Designing a nanobody against a mobilization protein

The target is a mobilization protein from Pseudomonadota: MRDRLKERLAVTDRRLKELKEAGRASDKGRRQQCRQSKADRHRKAMLVGETVLRRVHSGEWEEADFRQMMDEALSRPADRALFDLD

The starting nanobody is: QVQLVETGGGLVQAGGSLRLSCAASGNTLSIRPDGWYRQAPGKQRELVAAITGSGSTNYADSVQGRFTISRDNAKNAVYLQMNSLTPEDTAVYFCNARDIFSRPDSPAGQYWGQGTQVTVSS

Predicted structure:
Amino acid sequence: MRDRLKERLAVTDRRLKELKEAGRASDKGRRQQCRQSKADRHRKAMLVGETVLRRVHSGEWEEADFRQMMDEALSRPADRALFDLD
Amino acid sequence: QVQLVETGGGLVQAGGSLRLSCAASGNTLSIRPDGWYRQAPGKQRELVAAITGSGSTNYADSVQGRFTISRDNAKNAVYLQMNSLTPEDTAVYFCNARDIFSRPDSPAGQYWGQGTQVTVSS
Repeated sequence: MRDRLKERLAVTDRRLKELKEAGRASDKGRRQQCRQSKADRHRKAMLVGETVLRRVHSGEWEEADFRQMMDEALSRPADRALFDLD
Repeated sequence: QVQLVETGGGLVQAGGSLRLSCAASGNTLSIRPDGWYRQAPGKQRELVAAITGSGSTNYADSVQGRFTISRDNAKNAVYLQMNSLTPEDTAVYFCNARDIFSRPDSPAGQYWGQGTQVTVSS
């Protein structure tokens, strides 16, 4: 009777440890994928911005057209101030 | 911080040539060199040559046909080729750059080099 109880506790403990290990591994993998995906989106936004600025800098895009686009797109006062729009 | 570095000034005989260079360095993604100004002793600073982003040029009447402004976008640099120099061209020459995020007439968006002396002897 006592030996059967000890065996059932040991099986439960082993299962609990296995679930904890699986949970930690899954959480670590999810956090790493989330960080990489966020970094990739940030990098993409920066590359788009740099590409647009190179075109304006070289005159491939007219500066007035760039300024009109930003004027139409930006609404927050702090953002508009960055481009001297008001 | 943005720095404009001017080179190519010096002493030259009348009829000679010089080539001025100006490069922007530092955090320069939005900073575009696009002009040359000069100031002779006792005179106001005056426009010599300007170049737009697309490459259109504008010159003071006194240098038209003798001076040529050009840009190298890869180096973020602007140049002034000065030919047929006369003593009247003697001045300190200043590079001008602009922040393309600012309005064209905004003083806060203007950057200046320290100047390079050009002296033309007769």

The site is a mostly helical stretch from target Glu50 to Arg67, together with residues around Phe83 and Asp84, and it mixes hydrophobic and charged side chains. All structures and outcomes are computed, with no experimental confirmation. Numbering runs sequentially along each chain, not by an antibody scheme. Every substitution is in one of the nanobody's binding loops (CDRs). Each mutant is built on and compared with the running best, initially the starting design.

1. What happens on changing isoleucine 31 to methionine in CDR1 and phenylalanine 101 to tyrosine in CDR3? The mutant ranks about level and is not kept. Ile31 hydrogen-bonds through its backbone to target His57, while Phe101 packs against target Leu53, Phe66 and Phe83. The mutant cannot be placed reliably, so the fit of the added hydroxyl is unknown.

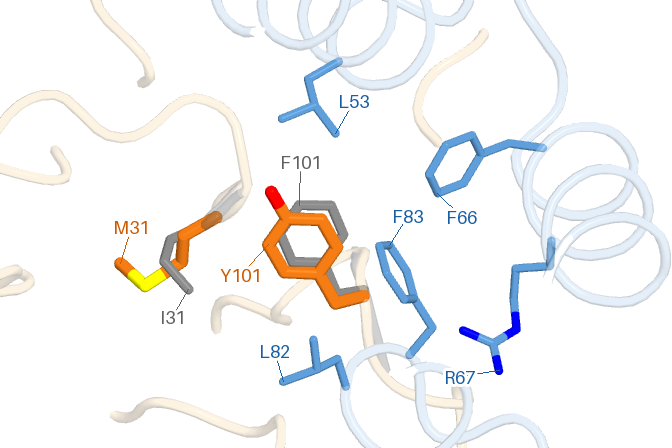
Phenylalanine 101 to tyrosine and isoleucine 31 to methionine, with old side chains gray, new ones orange, and target Leu53, Phe66, Arg67, Leu82 and Phe83 blue. Dashes in these pictures mark polar contacts in a single prediction; only those that persist from model to model count as bonds in the text.

2. How about isoleucine 31 to leucine, with isoleucine 100 to glutamate in CDR3? This pair is expected to reduce affinity and is dropped. Ile100 lies against target Val56 and His57. The new pose is uncertain, but a carboxylate may suit that partly hydrophobic surface poorly.

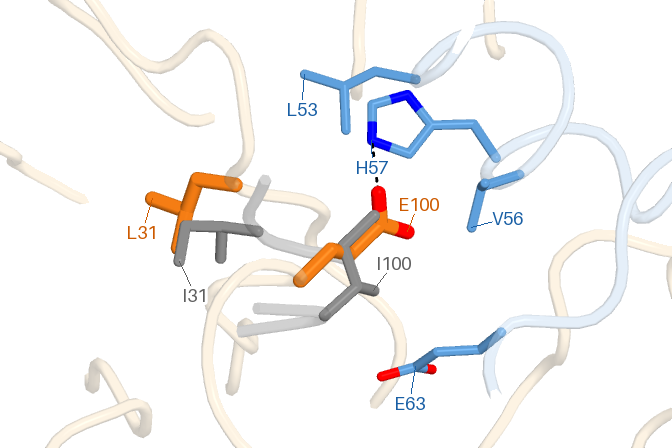
Isoleucine 100 to glutamate and isoleucine 31 to leucine, with target Leu53, Val56, His57 and Glu63.

3. What follows from isoleucine 31 to methionine, with glycine 53 to aspartate in CDR2? The modelled interaction gets weaker, and the starting design stays. Gly53 only grazes target His57, Ser58 and Gly59. No dependable pose emerges, but Met31 also appeared in a neutral mutant, so suspicion falls on the aspartate's added bulk and charge.

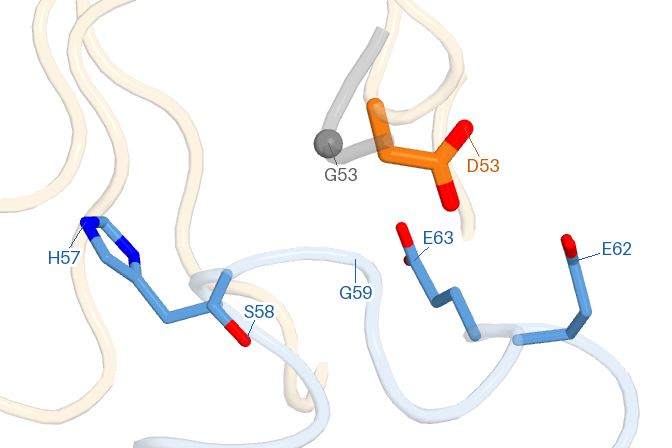
Glycine 53 to aspartate, with target His57, Ser58, Gly59, Glu62 and Glu63.

4. What do isoleucine 31 to valine and arginine 32 to methionine do in CDR1? Predicted affinity hardly moves, and neither is kept. The hydrogen bonds from both positions to target His57 disappear, as does Arg32's salt bridge with target Glu63, though Met32 still packs on His57. New packing may compensate: Leu29 reaches target Glu50, and Ile100 trades His57 for target Leu53 and Glu63.

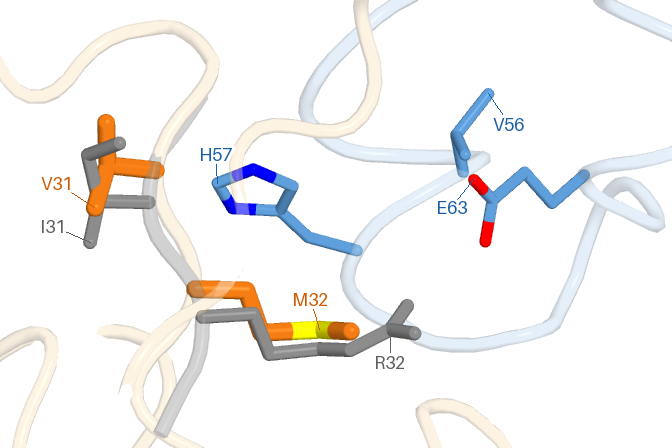
Arginine 32 to methionine and isoleucine 31 to valine, with target Val56, His57 and Glu63.

5. How does CDR1 respond to leucine 29 to glutamate and isoleucine 31 to leucine? The ranking is essentially unchanged, and so is the running best. Leu29 makes a hydrophobic contact with target Leu53, which glutamate would normally serve less well. With the mutant's placement unresolved, contacts cannot explain the tie.

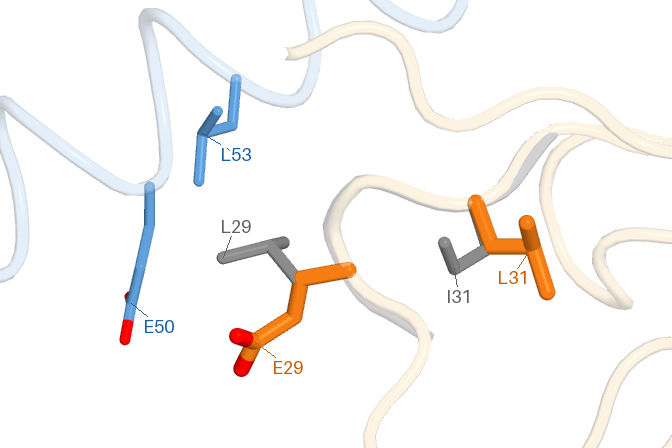
Leucine 29 to glutamate and isoleucine 31 to leucine, with target Glu50 and Leu53.

6. What about serine 54 to alanine in CDR2 and serine 102 to alanine in CDR3? The modelled interaction stays about as strong, and the mutant is set aside. Ser54 brushes target Ser58 and Gly59, and Ser102 brushes target Glu63, Arg67 and Asp84. Their hydroxyls may contribute little, although the new pose is doubtful.

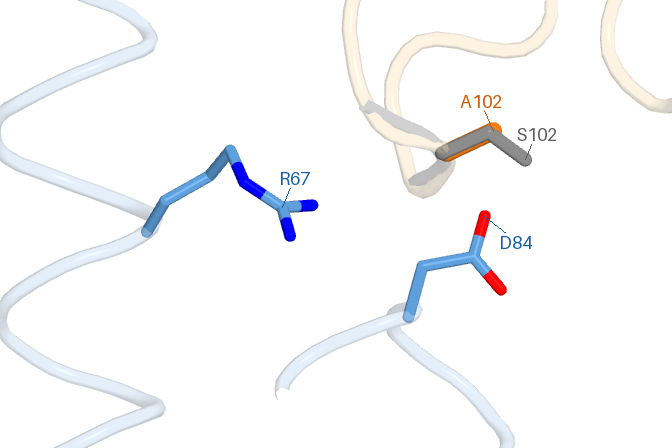
Serine 102 to alanine, with target Arg67 and Asp84.

7. What comes of arginine 32 to lysine and isoleucine 100 to valine? No clear change in affinity is expected, so neither carries forward. Lysine retains the charge that pairs with target Glu63, and valine remains hydrophobic for target Val56. The prediction is too uncertain to show whether those contacts survive.

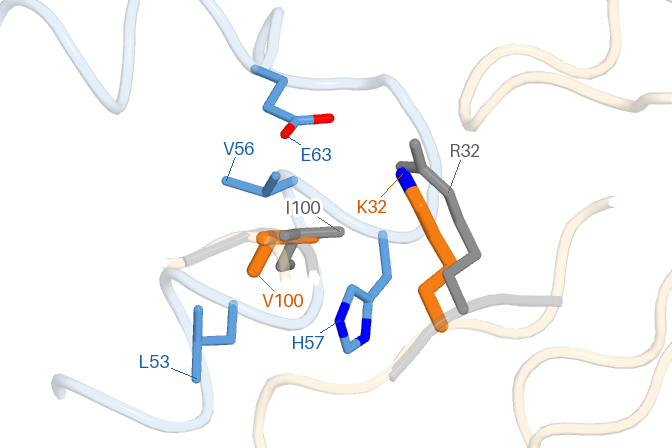
Isoleucine 100 to valine and arginine 32 to lysine, with target Leu53, Val56, His57 and Glu63.

8. What happens in CDR3 with serine 102 to leucine and serine 106 to aspartate? The mutant ranks higher and becomes the running best. Both serines merely skim target Asp84, whereas both larger replacements pack against it. The closer fit may outweigh the repulsion between Asp106 and Asp84, but neither substitution can be credited alone.

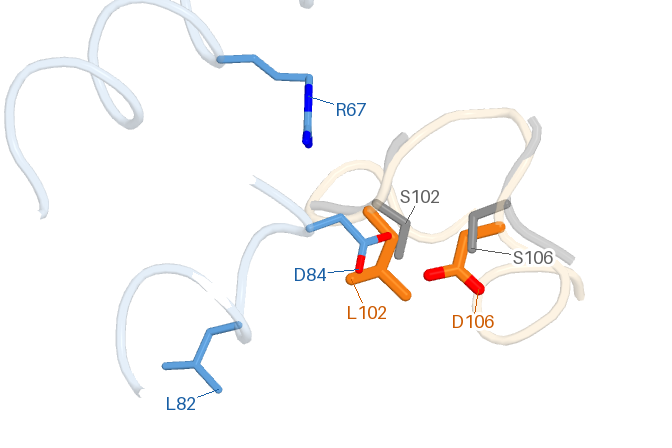
Serine 102 to leucine and serine 106 to aspartate, with target Arg67, Leu82 and Asp84.

9. How do phenylalanine 101 to tryptophan and aspartate 106 to glutamate fare? The modelled interaction gets much weaker, and both are discarded. Phe101 sits against target Leu53 and Phe83, and Asp106 against target Asp84. Either larger side chain could crowd its partners, though there is no trustworthy pose to check.

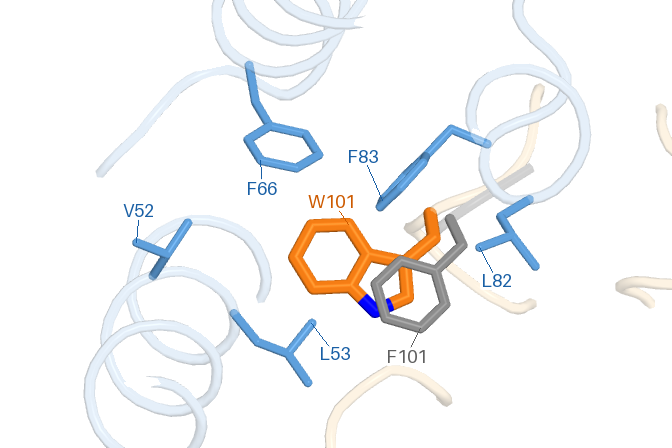
Phenylalanine 101 to tryptophan, with target Val52, Leu53, Phe66, Leu82 and Phe83.

10. What is the effect of aspartate 34 to glutamate in CDR1 and glutamine 110 to histidine in CDR3? Together they are expected to enhance affinity, and both join the running best. Neither position touches the target steadily, before or after. Arg32 gains a hydrogen bond to the backbone of target Val56, so the benefit may come indirectly, through loop shape.

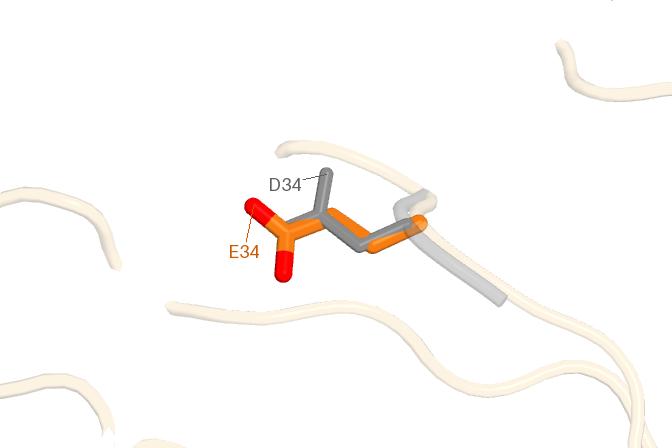
Aspartate 34 to glutamate, with no target residue close enough to be drawn.

11. What about leucine 102 to isoleucine and arginine 103 to proline in CDR3? This mutant ranks far lower and is dropped. Both original residues pack on target Asp84, and Arg103 also hydrogen-bonds to it, partly through its own backbone. Proline lacks a backbone NH and restricts the loop, a plausible cause, although the mutant has no reliable pose.

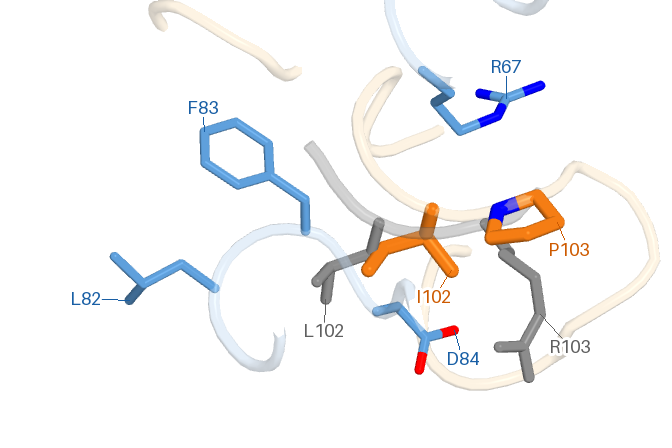
Arginine 103 to proline and leucine 102 to isoleucine, with target Arg67, Leu82, Phe83 and Asp84.

12. What follows from aspartate 106 to serine and proline 107 to glutamate in CDR3? They are expected to reduce affinity, and the running best stands. Ser106 removes the like-charge pairing but hardly reaches target Asp84, and Arg103 loses its backbone hydrogen bond there. Position 107 makes no steady contact either way. Asp106 may help hold the loop in place.

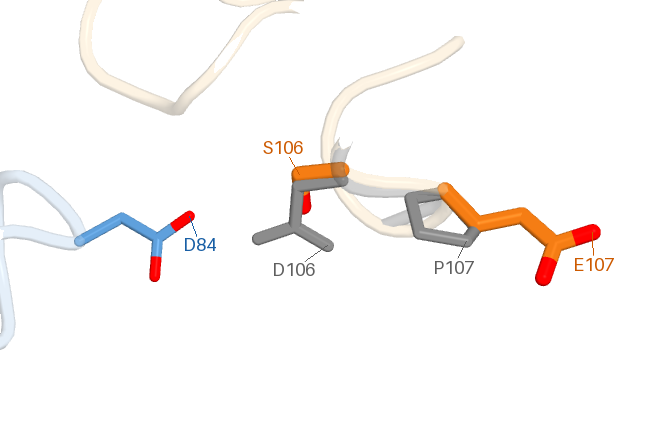
Aspartate 106 to serine and proline 107 to glutamate, with target Asp84.

13. How does CDR3 take arginine 98 to tyrosine and aspartate 106 to isoleucine? Predicted affinity falls sharply, so neither is kept. Tyrosine cannot reproduce Arg98's salt bridge with target Glu63, and isoleucine replaces the acid beside target Asp84. The resulting pose is unclear, and either substitution could be responsible.

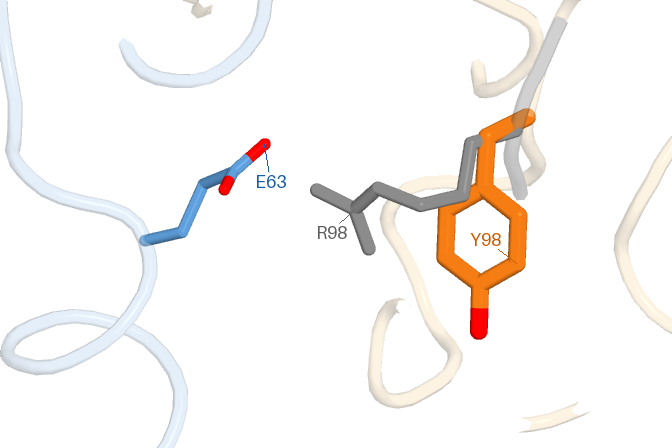
Arginine 98 to tyrosine, with target Glu63.

14. What do phenylalanine 101 to threonine and proline 107 to glutamate do? The modelled interaction gets stronger, giving a new running best. Thr101 gives up the ring's packing on target Leu53 and Phe66, but keeps the contact with target Phe83 and the backbone hydrogen bond to target Arg67. Leu102 now reaches Phe83 too, perhaps because the smaller neighbor lets the loop settle. Glu107 has no steady target contact, though an indirect contribution is possible.

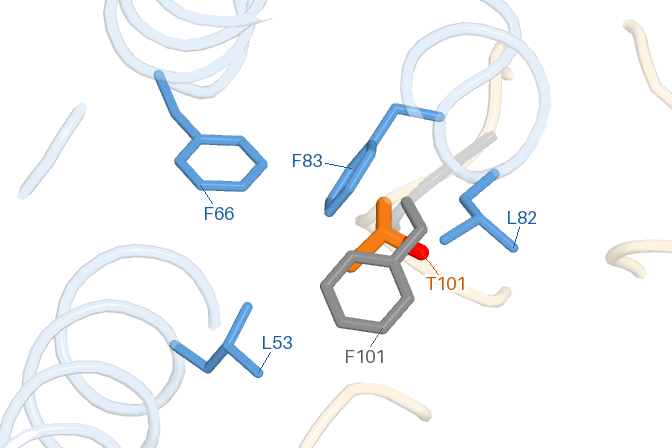
Phenylalanine 101 to threonine, with target Leu53, Phe66, Leu82 and Phe83.

15. What results from serine 54 to asparagine and aspartate 106 to glycine? The mutant ranks lower and is set aside. Asn54, like the serine, stays at the fringe near target Gly59. Gly106 loses touch with target Asp84, as do Leu102's packing and Arg103's packing and backbone hydrogen bond. This again suggests that Asp106 supports its neighbors.

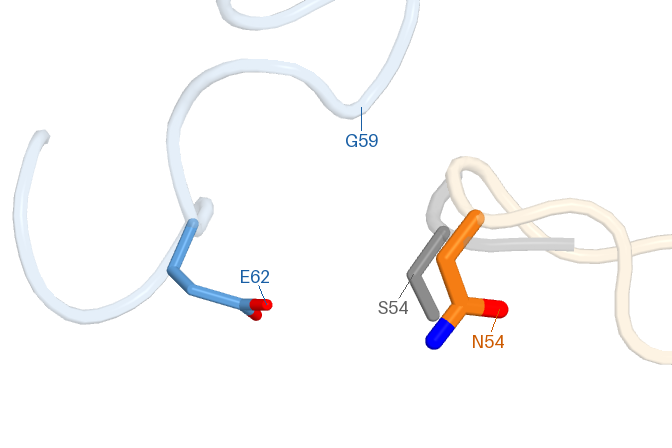
Serine 54 to asparagine, with target Gly59 and Glu62.

16. What happens with arginine 98 to histidine and threonine 101 to phenylalanine? The pair is expected to reduce affinity greatly and is not kept. Histidine, shorter and mostly neutral, is a poor stand-in for the salt bridge to target Glu63. Phenylalanine replaces the threonine beside target Phe83, but earlier running bests accommodated it. That points toward the loss of Arg98, though no firm pose confirms it.

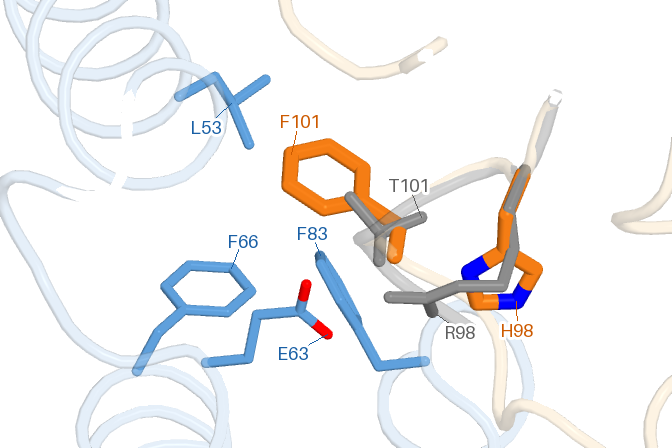
Threonine 101 to phenylalanine and arginine 98 to histidine, laid onto the earlier design's pose, with target Leu53, Glu63, Phe66 and Phe83.

The overall best is mutant 14, which carries Glu34, Thr101, Leu102, Asp106, Glu107 and His110. It ranks far higher than the starting design, and its predicted interface is moderately confident.

Its sequence is: QVQLVETGGGLVQAGGSLRLSCAASGNTLSIRPEGWYRQAPGKQRELVAAITGSGSTNYADSVQGRFTISRDNAKNAVYLQMNSLTPEDTAVYFCNARDITLRPDDEAGHYWGQGTQVTVSS

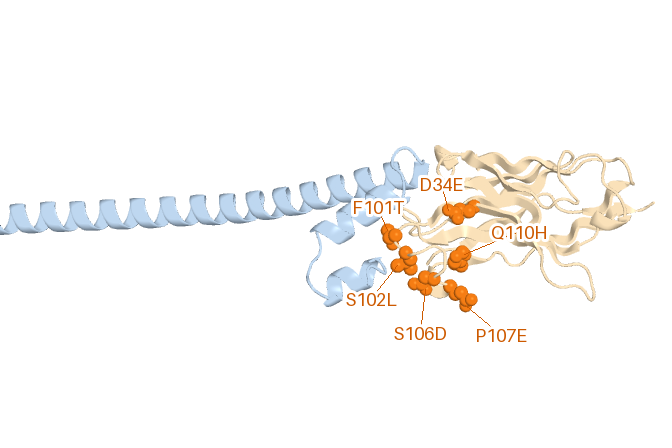
The final complex, with the target pale blue, the nanobody pale orange, and side chains that differ from the start as orange spheres.

What does this target want from a binder? The predictions favor a CDR3 that fits closely around target Phe83 and Asp84. Compact Thr101 and hydrophobic Leu102 cover Phe83, while Arg103 hydrogen-bonds to Asp84 with Asp106 alongside. Despite its charge, every mutant that replaces Asp106 ranks lower, although each also carries another substitution.

Along the helical stretch, the predictions favor arginine at nanobody position 98 to pair with target Glu63, and a hydrophobic side chain at 100 against target Val56 and His57. Leu29, Ile31 and Arg32 add packing and hydrogen bonds but appear more tolerant of change. Framework Asn73 and Asn76 meet target Ser58 and His57, respectively, and remain untested.

Since substitutions come in pairs, the warnings are inferences. The predictions disfavor losing Arg98 or Asp106, and suggest avoiding proline at 103, tryptophan at 101, and acidic side chains at nanobody positions 53 and 100.